We began with an 84-residue minibinder, modelled with its first and third helices lying against loops and strands of a phosphoesterase from Aliarcobacter.

The starting design: NEEEEAERQRRKFLRKVLRVILRRIRESSSDNVLFTREDIEEIREILRQYRRYLNKESLRWLRRILVFFFPGVLDDEGALDFDQ

The target: MKIAIVSDSHFKVDYLKEAIEFLKKENCEYLIHAGDICSKVGLDILKNSNLKYIAVFGNNDRDLFQFSQDYNIKKEPYYFKIEDKSFKLMHLPMHLTPDTDVIIFGHTHEFSCQYINKKLFLNPGEICAREKEFVECVKLEINANEYIITRFFRKIDEDNFMKEEIKYEQ

Computed backbone of the complex, before any changes:
């Protein structure tokens, strides 16, 4: 299965839309947003993507609570399954216990990827390109024998995503 | 501005604490992952370095992490006690 993972898009809705369209071309079936969406336009982009999406509220999403019934956005931590894998999604890294197969968080605006005791800890970095001046997004591929994490990133003044691939054998 | 800089420094604080957590999870041979004394001293030093930027939310986050990974870190008043 192939999962699009993004976070911290803030008010860069054009970067968010670009990243999602790119990840759809990478054959992603699911979309996970780890919070700090900050606007209804950002929520609409998730909903209108035609991907099966899940999001959590970030610390800057207070104004979005009124829309919780209309979008698949939850309070952190949010536990769910995709196929045979369990996931925990949060924005603030307050629940980093290794109690699911995949642990996803945002907030720090820093991509990180660690595979420890068969648990995947993943931060997709930032869409908004505020801290690192890169638009960042992630494709997570889960196969029978491995996790494949592809970080896609581009500088704000460049058109094409570069990529960095990390593999872990289960 | 000063609030934007403080927010940037709080994110640096979080990243440093996260590195300690992930390292401890990596170095642990069991599912029962607990901070060592060395981990606690490292976190204490990180807290000293960033103290001027931290707010209630930063400290609440740190408290939750420490309570989970370092049982007994709270004193009888519910405050953090790194010397236990």

All structures and outcomes here were computed, so they describe predicted interface quality with no experiment behind them.

On the binder's first helix, Arg11, Arg15 and Arg19 formed salt bridges with the target's Glu131 or Glu110. The binder's Leu18, Ile21, Leu22 and Ile25 covered a hydrophobic patch made of target Pro93, Leu96, Ile116 and Phe121. From the third helix, Trp61, Arg64 and Ile65 gathered around target Met94. Each new design was built on the best so far, which I'll call the reference, and compared with it.

The first design changed Lys12 to Arg and Leu18 to Thr. Lys12 had no lasting contact, while Leu18 rested on target Pro93 and Leu96. With this pair, the prediction went, the binder might well bind more avidly, and it became the reference. Thr18 lay against target Leu96 and Phe105, and Arg12 stayed free. The smaller threonine may have fitted the patch better, though neither substitution was tested alone.

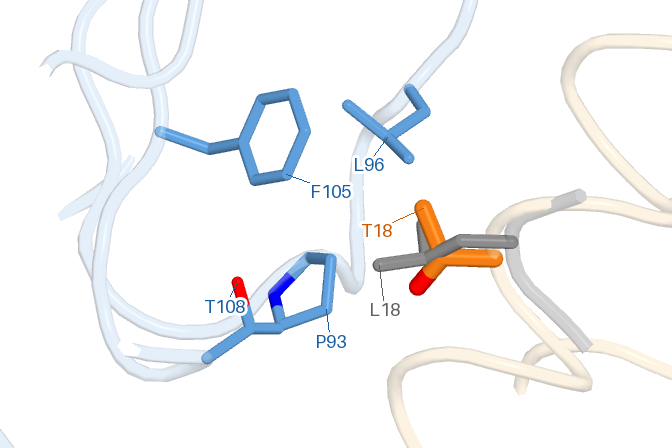
Leu18 to Thr, with the old side chain gray, the new one orange, and target Pro93, Leu96, Phe105 and Thr108 blue. These views use one predicted model apiece and draw its polar contacts as dashes; only those that persist from model to model count as bonds in the text.

Next came Leu14 to Pro, Arg26 to Gln and Phe69 to Gln. Leu14 had touched target His107, Arg26 had hydrogen-bonded to target Gln114 and leaned on Ile116, and Phe69 had grazed target Leu96 and Thr97. As far as predicted binding went, the set was detrimental, and it was dropped. The binder could not be placed reliably. Proline may have disrupted the first helix, but the glutamines could share the blame.

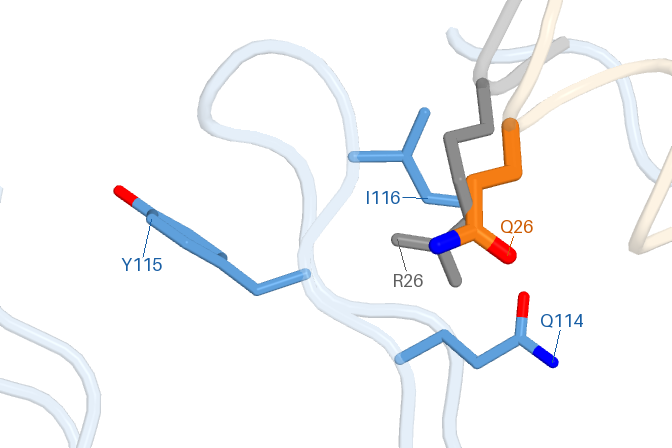
Arg26 to Gln, beside target Gln114, Tyr115 and Ile116.

Another design took Arg26 to Tyr and Trp61 to Tyr, replacing the partner of target Gln114 and the ring on target Pro93 and Met94. The substitutions sharply reduced predicted affinity, and the reference stood. No convincing pose emerged, perhaps because tyrosine matched neither arginine's reach nor tryptophan's breadth.

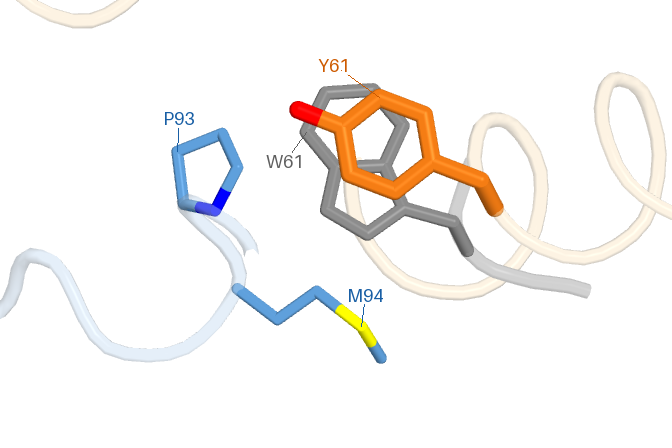
Trp61 to Tyr, with target Pro93 and Met94.

Then came Leu22 to Arg and Ile25 to Arg, where the old residues had together covered target Pro98, Gln114, Ile116 and Phe121. If I had to sum up that prediction in a word, it'd be worse, and by a long way. The design had no dependable pose and was discarded. Burying charges against a largely hydrophobic surface was probably too costly.

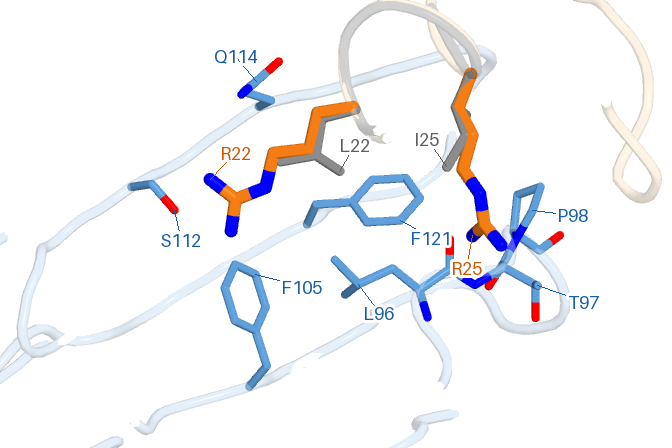
Leu22 to Arg and Ile25 to Arg, laid onto the reference pose near target Leu96, Pro98, Gln114 and Phe121.

Let's talk about Ile25 to Val and Ile65 to Val. Ile25 had sat against target Pro98, Ile116 and Phe121, and Ile65 against target Met94. The pair greatly helped modelled binding and was carried forward. Both valines kept those partners, and binder Leu22 now reached target Leu96. Trimming the side chains may have let the helices settle more snugly.

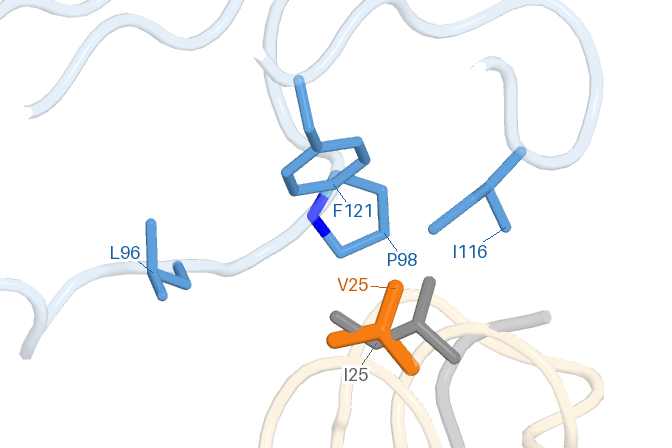
Ile25 to Val, among target Leu96, Pro98, Ile116 and Phe121.

The next design combined Arg8 to Ala, Arg15 to Pro and Arg64 to Met. Arg8 had brushed target Glu131, and Arg64 had lain on target Met94. Arg15 had a hydrogen bond to the target's Thr108 backbone and a salt bridge to its Glu131. These substitutions rendered the binder far less potent in predicted binding and were rejected. Its position became uncertain. I suspect the proline, which removed those polar links and suits helices poorly, but it was not isolated.

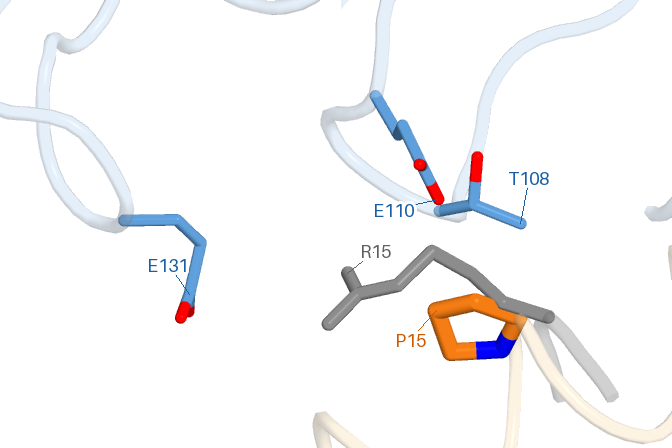
Arg15 to Pro, near target Thr108, Glu110 and Glu131.

In the loop after the first helix came Ser30 to Gly and Asp31 to Leu. Only Asp31 had steadily touched the target, at Pro98. With these, the modelled binder might well bind just as before, so the reference stayed. Gly30 skimmed target Pro98, and Leu31 met both Pro98 and Asp99, but the extra contact brought no evident gain.

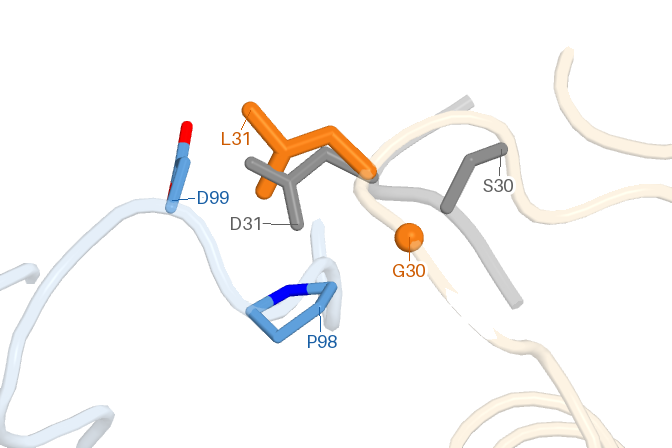
Ser30 to Gly and Asp31 to Leu, with target Pro98 and Asp99.

Asp31 to Leu returned alongside Phe68 to Lys and Phe69 to Tyr. Both phenylalanines had rested on target Thr97. As far as computed binding went, the trio was beneficial, and all three were kept. Leu31 again met target Pro98 and Asp99, Lys68 made only glancing contact, and Tyr69 hydrogen-bonded to the backbone of target Met94 and Leu96. Tyrosine's hydroxyl was a plausible source of the gain, since it could satisfy backbone groups that phenylalanine could not.

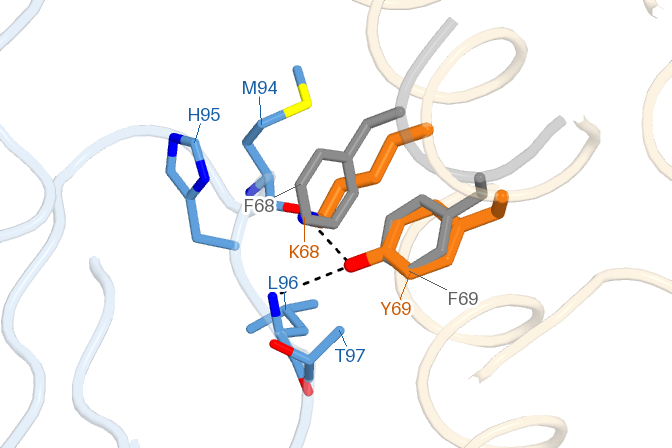
Phe68 to Lys and Phe69 to Tyr, along target Met94, His95, Leu96 and Thr97.

Leu22 to Ile and Val65 to Ile followed. Leu22 had touched target Leu96 and Phe121, and Val65 target Met94. The substitutions reduced predicted affinity and were not kept. Ile22 shifted to target Phe105, Ile65 stayed on Met94, and binder Tyr69 lost its backbone hydrogen bonds. The altered branching and bulk may have nudged the helices out of position.

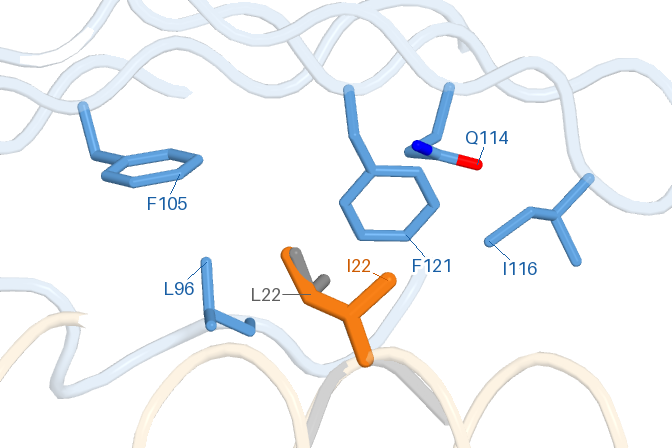
Leu22 to Ile, among target Leu96, Phe105, Gln114, Ile116 and Phe121.

Then Arg11 to Lys and Arg19 to Phe joined Val65 to Ile. The arginines had formed salt bridges with target Glu131 and Glu110, respectively. In a word, the prediction was worse, and greatly so, leaving the reference in place. Lys11 hydrogen-bonded to target His107, Phe19 found no partner, and Ile65 remained on target Met94. Losing the salt bridges probably mattered, though binder Tyr69 also lost its bond to Met94.

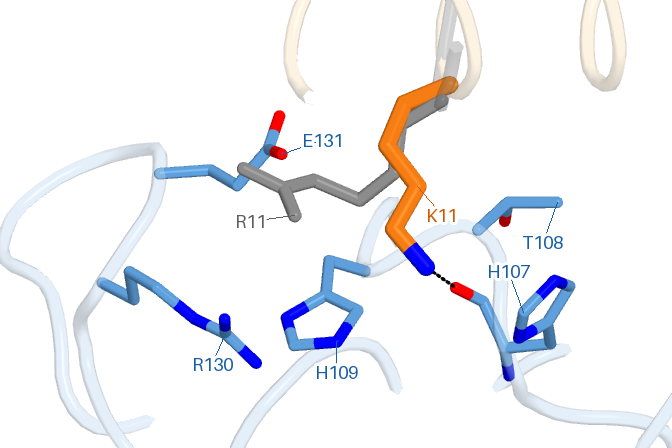
Arg11 to Lys, near target His107, His109, Arg130 and Glu131.

Let's turn to Glu7 to Leu and Tyr69 to Ser. Glu7 had scarcely reached target Arg130, whereas Tyr69 had bonded to the target's Met94 and Leu96 backbone. The pair badly hurt predicted binding and was dropped. Neither new residue held a contact, and binder Thr18 slipped off target Pro93. Serine was probably too short to deliver its hydroxyl, and a new hydrogen bond from binder Trp61 to the Pro93 backbone did not compensate.

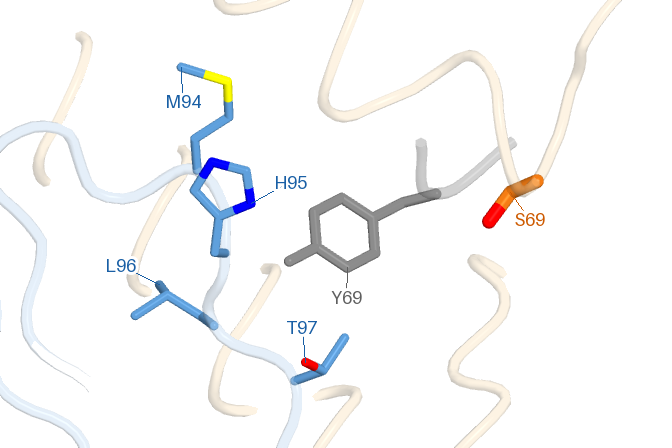
Tyr69 to Ser, beside target Met94, His95, Leu96 and Thr97.

Leu14 to Val came alone, at a position that had touched target His107. It rendered the binder more potent in predicted binding and entered the reference. Val14 contacted target Pro93 and Thr108 as well as His107, and binder Arg11 also reached Thr108. A shorter hydrophobic side chain apparently let this part of the helix sit closer.

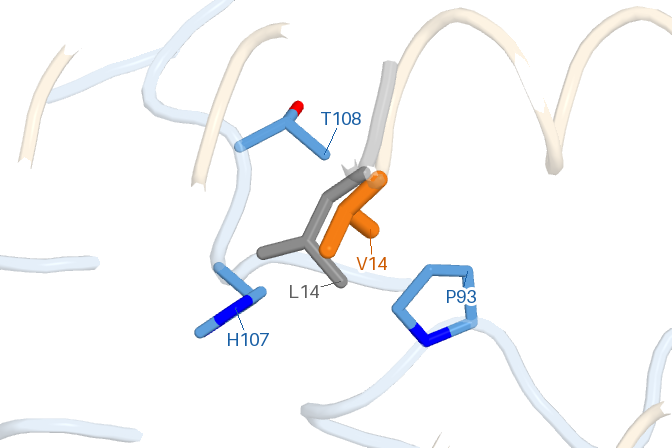
Leu14 to Val, with target Pro93, His107 and Thr108.

Ser30 to Gly and Gly78 to Ala changed loop residues with no regular target contact. With both, the modelled binder might well bind as it had, and the reference was retained. Gly30 just brushed target Pro98 and Ala78 stayed clear, so the interface presumably changed little.

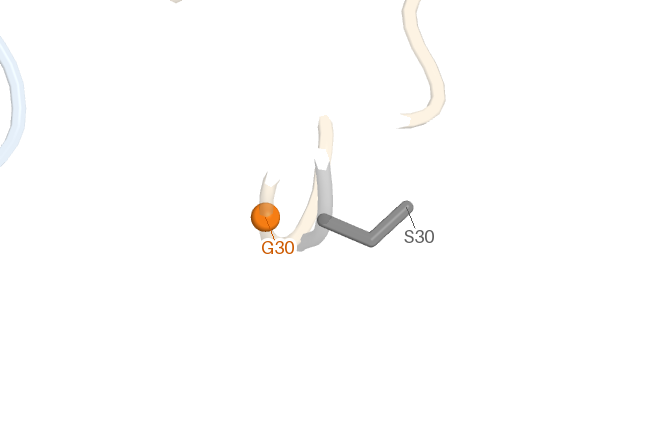
Ser30 to Gly, with no target residue near enough to draw.

Leu22 to Arg was then tried alone, removing a leucine that lay against target Leu96, Ile116 and Phe121. As far as predicted binding went, it was severely detrimental and was rejected. No trustworthy pose remained. This arginine was enough by itself, probably because the hydrophobic patch could not accommodate a long, charged side chain.

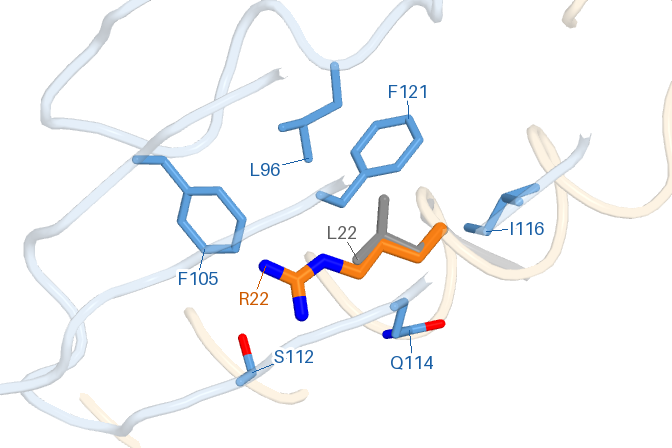
Leu22 to Arg, laid onto the reference pose near target Leu96, Phe105, Ile116 and Phe121.

Arg48 to Lys altered a second-helix residue with no stable target contact. The substitution was neutral with respect to predicted affinity and was not adopted. Lys48 also had no partner, as one might expect of a conservative change outside the interface.

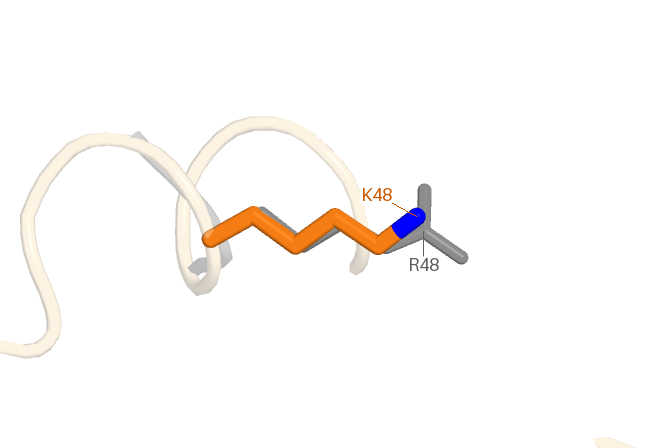
Arg48 to Lys, with no target residue close enough to show.

Ser29 to Pro and Ser30 to Gly replaced loop serines that had no steady hold on the target. My word for that prediction would be neutral, and the reference stood. Pro29 stayed free and Gly30 only grazed target Pro98, suggesting that these positions contributed little.

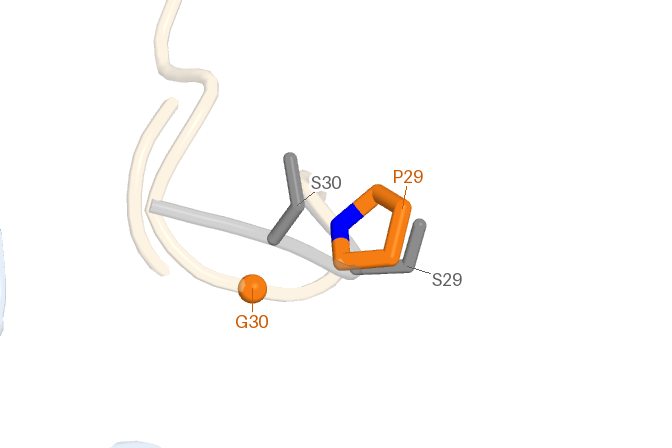
Ser29 to Pro and Ser30 to Gly, with no target residue within drawing range.

The best design overall was therefore the one that added Leu14 to Val. It also carried Lys12 to Arg, Leu18 to Thr, Ile25 to Val, Asp31 to Leu, Ile65 to Val, Phe68 to Lys and Phe69 to Tyr. Its interface was confidently predicted and ranked far above that of the start.

Its sequence: NEEEEAERQRRRFVRKVTRVILRRVRESSSLNVLFTREDIEEIREILRQYRRYLNKESLRWLRRVLVKYFPGVLDDEGALDFDQ

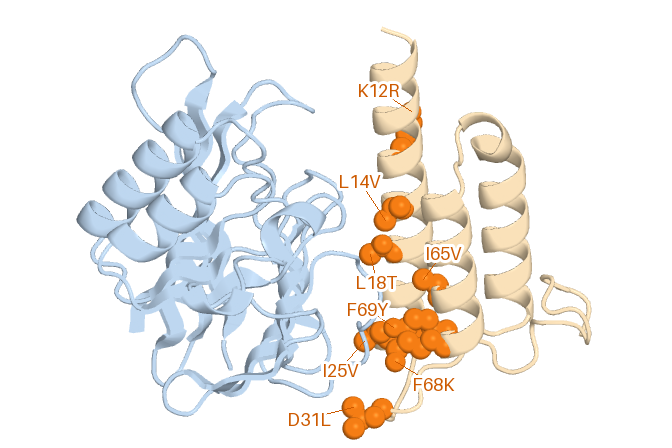
The final complex, with the target pale blue, the binder pale orange and the side chains that differ from the start as orange spheres.

So what did this target want? The predictions favored compact side chains along the binder's first helix: Val14 against target Pro93 and His107, then Thr18, Ile21, Leu22 and Val25 across the patch around target Leu96, Phe105 and Phe121. They favored arginines at the edges, with binder positions 11, 15 and 19 facing target Glu110 and Glu131, and position 26 reaching target Gln114. On the third helix, they favored a broad Trp61 and a small Val65 around target Met94, plus Tyr69, long enough to hydrogen-bond to that loop's backbone.

They disfavored arginine on the hydrophobic patch, prolines in the first helix, lost salt bridges and a short side chain at binder position 69, while the changes at 29, 30, 48 and 78 made little difference. Among the gains and losses, only Val14's benefit and Arg22's harm were isolated, so the other preferences remain inferences from substitutions made together.